# Designing a minibinder against an Asp23/Gls24 family protein

The target was an Asp23/Gls24 family envelope stress response protein from Bacillaceae.

Target sequence: MKVIVKILEDGHLYMSEQIVLDLCEHVLEEMKPKLQLLPLLKDQVKTWIRKDFKNGIEISIHDNQLHILAKVSILNGECLPTLIQTFQSLVISELEEMTGFKVGSIDVKVEAVHFQS

Starting binder sequence: MKKEKIGFLLNLFKGNENLFEEGNGKSYAKYLAELIERFLKRFGDELSEEQKEEIEEIIERLRDIEENVPPEESLDEVEEEAEEFKKILEKILQ

The predicted pose of the binder on its target:
């Protein structure tokens, strides 16, 4: 499991990457079914083989700022820019409020469209 | 719900037993006080008056550590306050 390091004046603060993943997944759960993580078949097989695989969310830190990439599927008929902006705003708000880490960017890749049966 | 968000905060402390490294007690006191102040502001309406008083006392002690305790002594004191806050979060979730 990776840790994210925030540089303090006199040292380092260590945070598990899983906390960021869990917060992102929580926001996506609140936005279902309009927006959800992209579960690729190839990635699902990798998840069984590689315990550290991340469900379409990539996290990095640069200059004490979090950078997040999320690969998502959008519900057919939804307004893409509005949903992406909502996701970005919610994730930034939750992460900064809960952890104090600043978010530098959230990039969202919409790679699929899904339908509600 | 709000309990799910409190659970995420608790996991910050449970999942990172080495959250505070040696020699950084004053910086950690500042970080922890600010984090707990945000928690109280955001979730205070869901807390009992007793819980609020306990949390406010933790914040006060952290600010005292930040301002008055020598760096070489401060880490143990901050870790004690972090544990106390963690116990309060655990009680809220039960």
């Amino acid at each position: 499991m990776k840790v994210i390091v925030k540089i303090l004046e006199d040292g380092h603060l260590y945070m598990s990457e899983q906390i960021v993943l869990d917060l992102c997944e929580h926001v996506l759960e609140e936005m279902k079914p309009k927006l959800q993580l992209l579960p690729l078949l190839k990635d699902q097989v990798k998840t069984w083989i590689r315990k550290d695989f991340k469900n379409g969310i990539e996290i990095s830190i640069h200059d004490n700022q979090l950078h997040i990439l999320a690969k998502v599927s959008i519900l057919n008929g939804e307004c893409l820019p509005t949903l992406i902006q909502t996701f970005q705003s919610l994730v930034i708000s939750e992460l900064e409020e809960m952890t104090g880490f600043k978010v530098g960017s959230i990039d969202v890749k919409v790679e699929a469209v899904h339908f509600q049966s | 719900m709000k309990k799910e968000k409190i659970g995420f905060l608790l996991n910050l402390f449970k999942g990172n037993e080495n959250l505070f490294e040696e020699g950084n007690g004053k910086s950690y006191a500042k970080y922890l006080a600010e984090l707990i102040e945000r928690f109280l502001k955001r979730f205070g309406d869901e807390l009992s008056e007793e819980q609020k008083e306990e949390i406010e006392e933790i914040i006060e002690r952290l600010r005292d550590i930040e301002e008055n305790v020598p760096p070489e002594e401060s880490l143990d004191e901050v870790e004690e306050e972090a544990e106390e806050f963690k116990k309060i979060l655990e009680k809220i979730l039960q």

All structures and binding outcomes described here were predicted by computer, not measured.

## Design 1. Glu4 to Arg

Replacing Glu4 with Arg in the binder's first helix left predicted binding about the same. Both side chains lay against target His26 and hydrogen-bonded to it, suggesting that this contact accepted either charge. The starting binder remained the parent sequence.

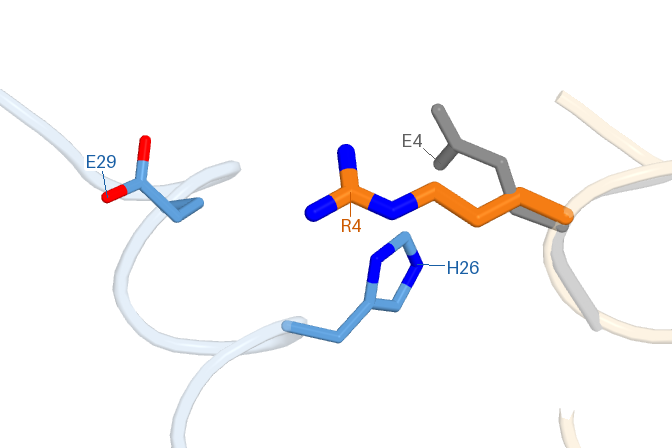
Glu4 to Arg beside target His26 and Glu29, with the old side chain gray, the new one orange and target residues blue. Throughout, dashed lines are the polar contacts of just the one model drawn; the description keeps to bonds found in a majority of the models.

## Design 2. Tyr28 to Asp

With Tyr28 changed to Asp in its second helix, the binder was predicted to bind far worse. The tyrosine had touched target Leu8 and His12 and hydrogen-bonded to the His12 backbone, whereas the variant could not be placed reliably. A short, charged side chain was probably a poor substitute for a ring on this partly nonpolar surface. Tyr28 was retained.

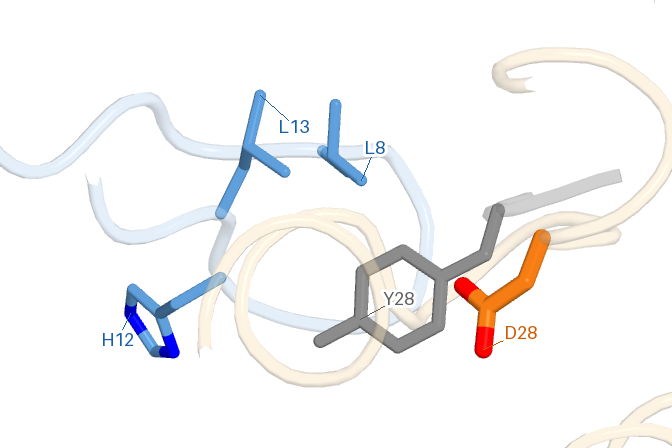
Tyr28 to Asp, overlaid on the parent pose, with target Leu8, His12 and Leu13.

## Design 3. Glu4 to Leu and Asn16 to Ala

Glu4 to Leu, combined with Asn16 to Ala in the loop after the first helix, made predicted binding far worse. Binder Glu4 had hydrogen-bonded to target His26, while binder Asn16 had touched target Met15 and bonded to the backbone of target Ser16. Neither new side chain could form such bonds, which may explain the decline, but no dependable pose emerged and their effects could not be separated. Both were discarded.

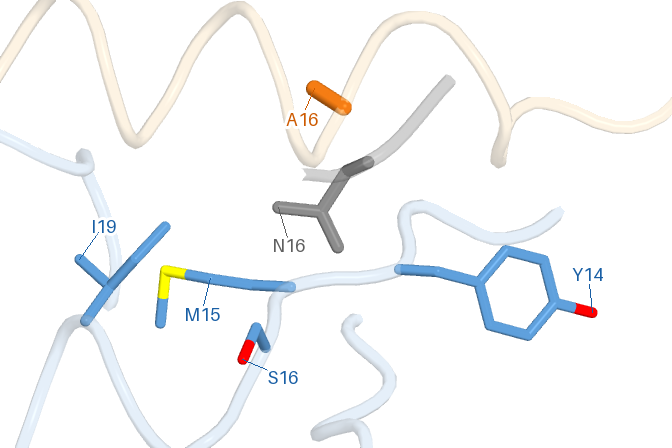
Asn16 to Ala, overlaid on the parent pose, with target Tyr14, Met15, Ser16 and Ile19.

## Design 4. Phe8 to Tyr and Arg42 to Glu

The design carrying Phe8 to Tyr and Arg42 to Glu was predicted to bind far worse and was dropped. In the first helix, Phe8 had rested against target Asp22, Leu23 and His26; in the second, Arg42 had formed a salt bridge with target Glu94. The variant's placement was uncertain. Burying a hydroxyl or setting two acids face to face could each have been costly.

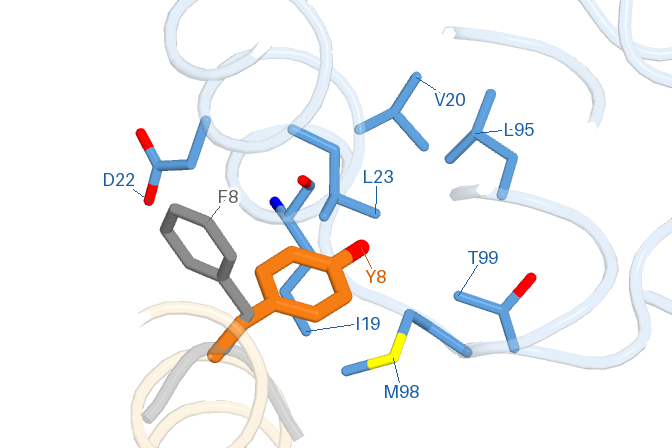
Phe8 to Tyr, overlaid on the parent pose, with target residues including Ile19, Asp22, Leu23 and Met98.

## Design 5. Leu35 to Ala

Changing Leu35 to Ala in the binder's second helix worsened predicted binding. The leucine had only grazed target Met98, yet the variant had no well-defined pose. So faint a contact did not explain the result, although leucine may have supported the binder's own fold. Leu35 stayed.

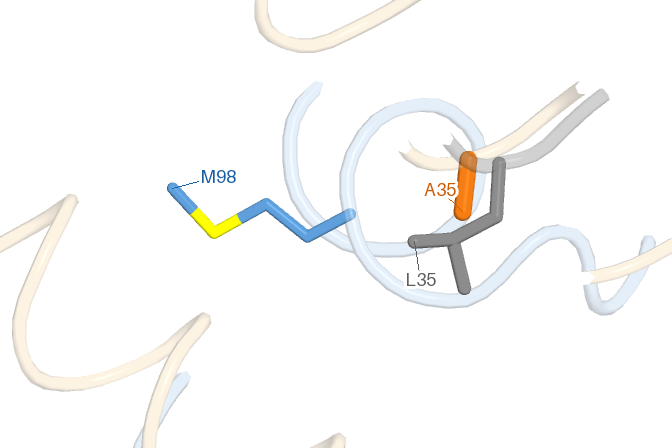
Leu35 to Ala near target Met98.

## Design 6. Asn11 to Trp and Asn16 to Lys

Together, Asn11 to Trp and Asn16 to Lys gave a binder predicted to bind far worse. Asn11, in the first helix, had brushed target Ile19, and Asn16 had engaged target Met15 and Ser16. No reliable complex was obtained. Crowding by the large indole or loss of the loop's hydrogen bond might have been responsible, and neither replacement was kept.

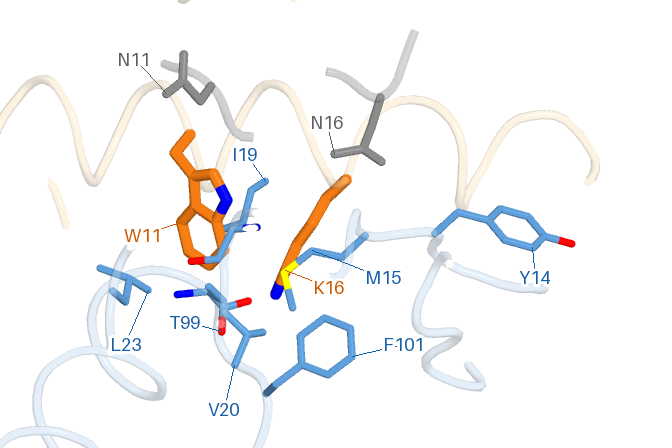
Asn11 to Trp and Asn16 to Lys, overlaid on the parent pose, with target residues including Tyr14, Met15, Ile19 and Leu23.

## Design 7. Phe20 to His

With Phe20 changed to His in its strand, the binder was predicted to bind better. Phenylalanine had leaned on target Leu13; histidine instead lay against target Tyr14, and their backbones shared a hydrogen bond. Binder Asn18 also gained a backbone-to-backbone bond with target Ser16 and contacts with target Ser16 and Ile19.

In exchange, binder Asn16 lost its contact with target Met15, and binder Tyr28 lost its contact with target Leu8 and its bond to target His12. The more polar residue apparently favored pairing of the two strands, outweighing these losses. This design became the parent sequence.

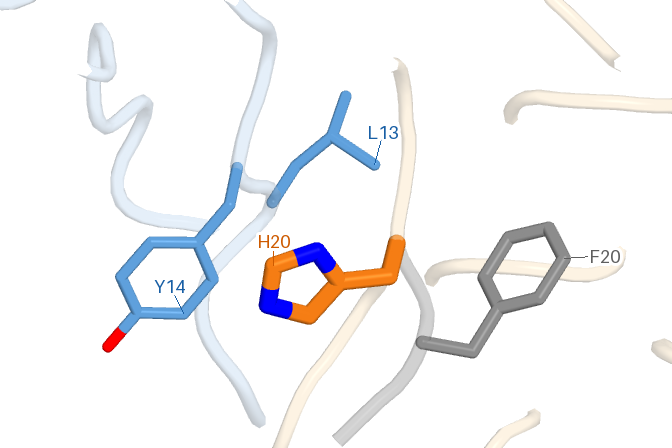
Phe20 to His beside target Leu13 and Tyr14.

## Design 8. Asn24 to Lys and Ser27 to Phe

Pairing Asn24 to Lys with Ser27 to Phe made predicted binding far worse. Binder Asn24, in a loop, and Ser27, early in the second helix, had both hydrogen-bonded to target Asp10, and the serine had also touched target Leu8. The variant could not be positioned with confidence. One or both larger side chains probably disrupted this compact polar network, and the pair was rejected.

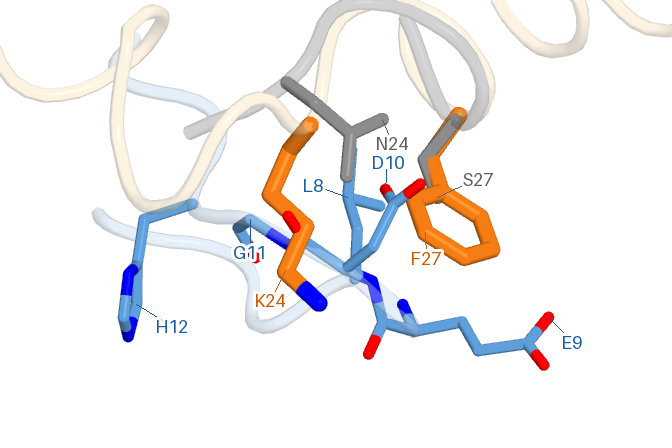
Ser27 to Phe and Asn24 to Lys, overlaid on the parent pose, with target Leu8 through His12.

## Design 9. Glu4 to Gln and Ser27 to Arg

A binder with Glu4 to Gln and Ser27 to Arg was predicted to bind far worse, and its pose was unresolved. Glu4 had touched target His26 and sat near the like-charged target Glu30, so neutralizing it seemed chemically mild. Arginine in place of the small serine bonded to target Asp10 was the likelier cause, though it was not tested alone. The parent sequence stood.

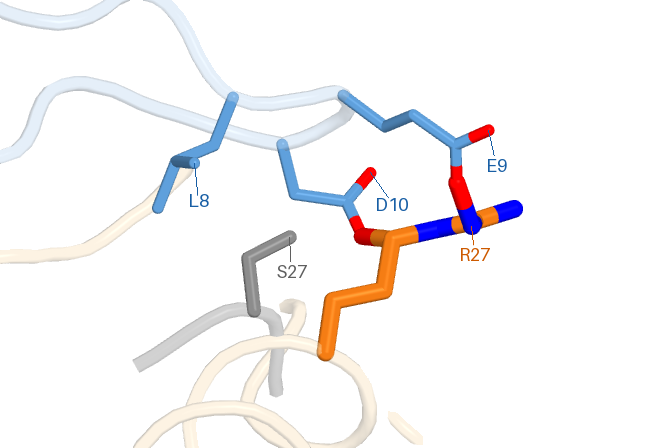
Ser27 to Arg near target Leu8, Glu9 and Asp10.

## Design 10. Glu21 to Tyr

Changing Glu21 to Tyr in the binder's strand made predicted binding far better. Glutamate had touched target Leu13 and bonded to the backbone of target His12, but lay near the negative charge of target Asp10. Tyrosine nestled against target Leu8, Gly11, His12 and Leu13 and hydrogen-bonded to the backbone of target Asp10 and Gly11. Binder Ser27 also settled against target Asp10.

The gain plausibly came from relieving repulsion while covering the site with a ring that could both pack and hydrogen-bond. Tyr21 joined His20 in the parent sequence.

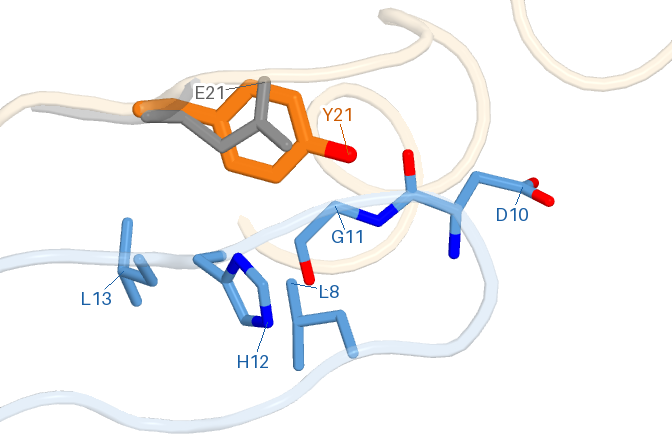
Glu21 to Tyr with target Leu8, Asp10, Gly11, His12 and Leu13.

## Design 11. Lys5 to Leu and Leu19 to Ile

The combination of Lys5 to Leu and Leu19 to Ile was predicted to bind worse. In the first helix, Lys5 had touched target Glu94 and Met98, forming a salt bridge with the former; leucine met target His26 instead. In the strand, Ile19 kept target Leu13 but lost target Met15. New interactions, from binder Leu9 to target Met98 and binder Arg42 to target Glu97, apparently did not compensate. Neither replacement could be blamed alone, and the design was set aside.

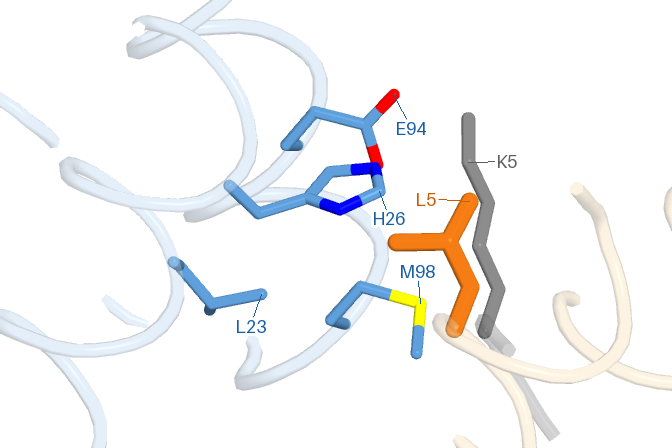
Lys5 to Leu with target Leu23, His26, Glu94 and Met98.

## Design 12. Met1 to Ser and Phe8 to Ile

With Met1 to Ser and Phe8 to Ile, the binder was predicted to bind better. Its terminal methionine had made no steady contact, whereas serine lightly touched target His26 and Glu30. Ile8 kept the phenylalanine's contacts with target Asp22 and Leu23 but gave up target Ile19 and Met98, and binder Lys5 reached target His26. A smaller nonpolar side chain may have let the helix sit more comfortably, although the two contributions were not separated. Both entered the parent sequence.

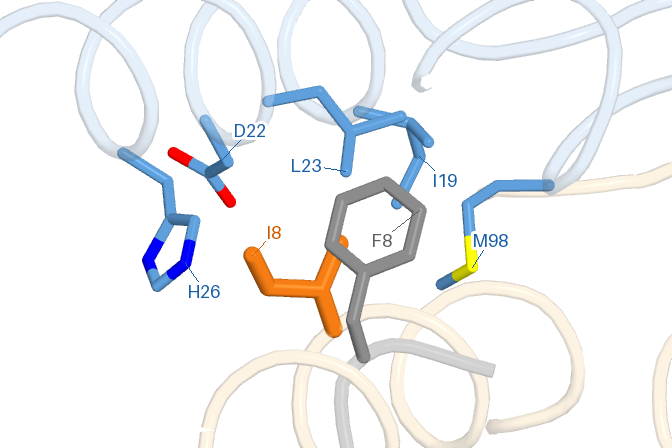
Phe8 to Ile with target Ile19, Asp22, Leu23, His26 and Met98.

## Design 13. Ile8 to Ala and Lys26 to Arg

Ile8 to Ala, together with Lys26 to Arg in the second helix, weakened predicted binding. Alanine only skimmed target Leu23, where isoleucine had packed against it and target Asp22, and arginine lost the lysine's faint contact with target Asp10. Binder Glu4 also left target His26, although binder Arg42 gained a salt bridge to target Glu97. Reduced packing at position 8 seemed the more plausible cause. Neither replacement was carried forward.

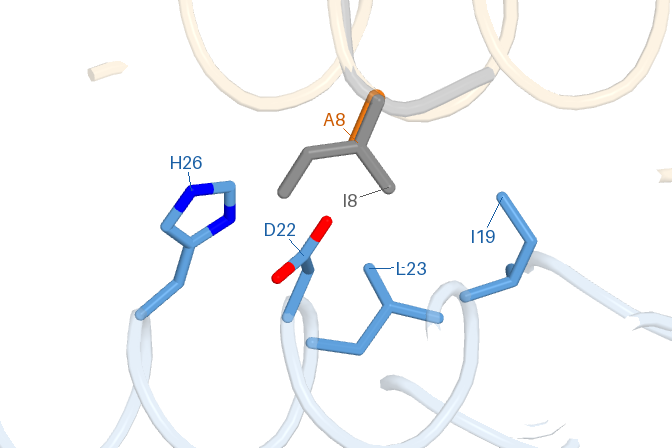
Ile8 to Ala with target Ile19, Asp22, Leu23 and His26.

## Design 14. Glu4 to Arg and Lys5 to Leu

The design combining Glu4 to Arg and Lys5 to Leu was predicted to bind better and became the parent sequence. Arg4 kept the contact with target His26 and added target Glu29. Leu5 still touched target His26 and Glu94, without the lysine's salt bridge, while binder Arg42 gained one with target Glu97.

Arginine may have suited this acidic surface, but it had made no difference alone in design 1, and Leu5 had been part of the poorer design 11. The benefit therefore seemed to depend on the pairing or the surrounding sequence.

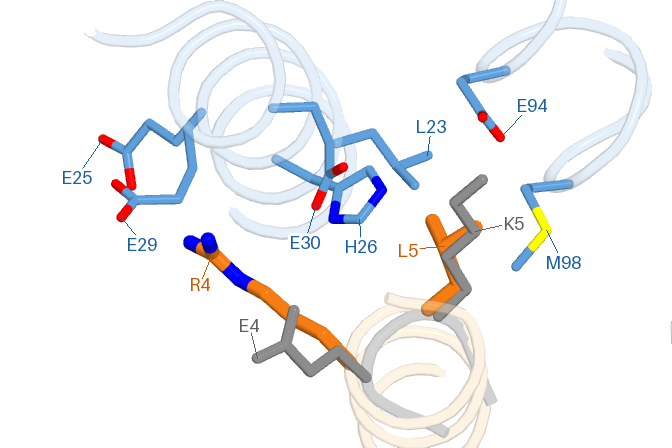
Lys5 to Leu and Glu4 to Arg with target residues including His26, Glu29, Glu30 and Glu94.

## Design 15. Arg4 to Asn

Changing Arg4 to Asn left predicted binding essentially unchanged. Asparagine traded packing against target His26 and Glu29 for a hydrogen bond to that histidine, and binder Ser27 no longer packed against target Asp10. A positive charge at position 4 thus appeared dispensable. The parent sequence kept Arg4.

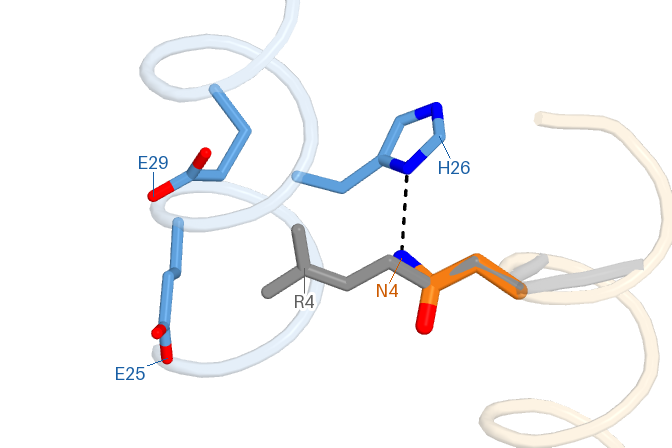
Arg4 to Asn beside target Glu25, His26 and Glu29.

## Design 16. Tyr28 to His and Arg38 to Tyr

With Tyr28 to His and Arg38 to Tyr in its second helix, the binder was predicted to bind far worse. Tyr28 had rested on target Leu13, but histidine found no lasting contact. Tyr38 touched target Glu97 and Met98 but lacked the arginine's bond to the Glu97 backbone.

Binder Leu35 gained target Met98, while binder Phe43 lost it. Also gone were the salt bridge from binder Arg42 to target Glu97 and the packing of binder Ser27 against target Asp10. Either replacement could have unsettled the helix, and both were discarded.

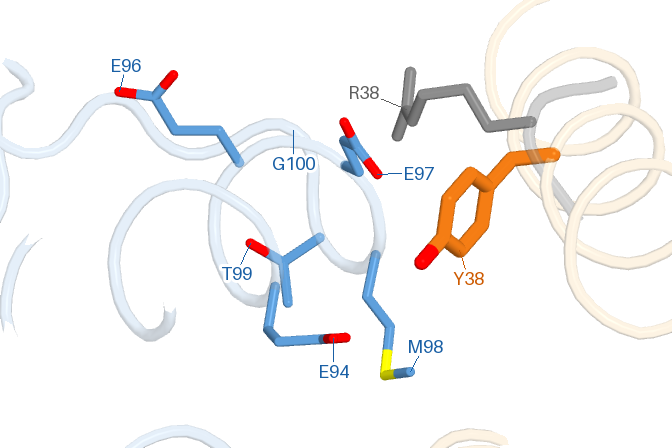
Arg38 to Tyr with target Glu94 and Glu96 through Gly100.

## Design 17. Glu17 to Ser and Leu19 to Ala

Glu17 to Ser in the loop and Leu19 to Ala in the strand gave about the same predicted binding. Position 17 exchanged a light touch on target Ser16 for contact with target Met1. Ala19 only brushed target Tyr14 and Met15, where leucine had covered target Leu13 and Met15.

Binder Asn18 and Tyr28 lost packing, but binder Leu9, Asn11 and Tyr31 gained target Met98, Ile19 and Lys6, respectively. These shifts may have canceled out. The parent sequence was unchanged.

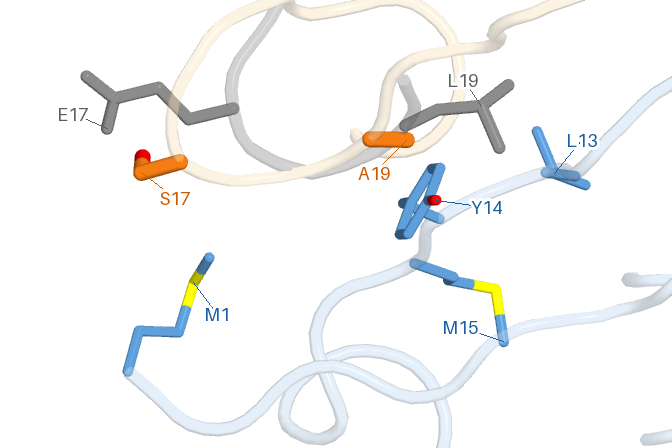
Leu19 to Ala and Glu17 to Ser with target Met1, Leu13, Tyr14 and Met15.

## Design 18. Ile8 to Val and Tyr28 to Trp

The binder bearing Ile8 to Val and Tyr28 to Trp was predicted to bind worse and was not kept. Val8 still met target Asp22 and Leu23, and Trp28 still met target Leu13, so the contacts did not explain the decline.

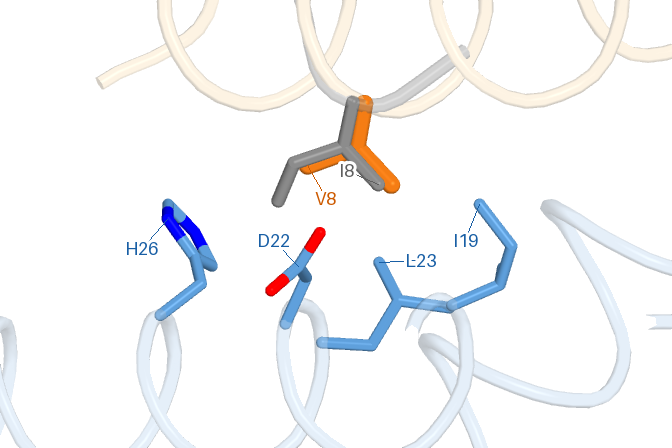
Ile8 to Val with target Ile19, Asp22, Leu23 and His26.

## What the predictions favored

The best sequence was design 14, which was confidently placed on the target and predicted to bind far better than the start. It carried Met1 to Ser, Glu4 to Arg, Lys5 to Leu, Phe8 to Ile, Phe20 to His and Glu21 to Tyr.

Final binder sequence: SKKRLIGILLNLFKGNENLHYEGNGKSYAKYLAELIERFLKRFGDELSEEQKEEIEEIIERLRDIEENVPPEESLDEVEEEAEEFKKILEKILQ

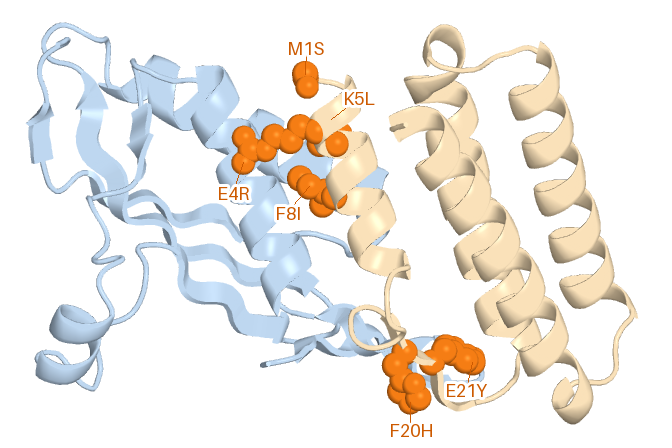
The final complex, with the target pale blue, the binder pale orange and side chains that differ from the start as orange spheres.

The predictions most clearly favored a binder strand paired with the target backbone from His12 to Ser16, with His20 against target Tyr14 and Tyr21 covering target Leu8 and Gly11 to Leu13. Beside the strand, they favored small hydrogen-bonding residues, Asn24 and Ser27, facing target Asp10.

In the binder's first helix, the preferred design placed a medium-sized nonpolar residue, Ile8, against target Asp22 and Leu23, and Leu5 between target His26 and Glu94. Position 4 accepted several polar side chains. In the second helix, Tyr28 and the unvaried Tyr31 covered target Leu13, while Arg38 and Arg42 engaged the acidic patch at target Glu94 and Glu97.

Single replacements argued against an acid at binder position 21 or 28 and against alanine at 35. Less certainly, because the changes came in pairs, the predictions disfavored bulky residues at 24 and 27, anything smaller than isoleucine at 8, and the loss of Asn16, Arg38 or Arg42.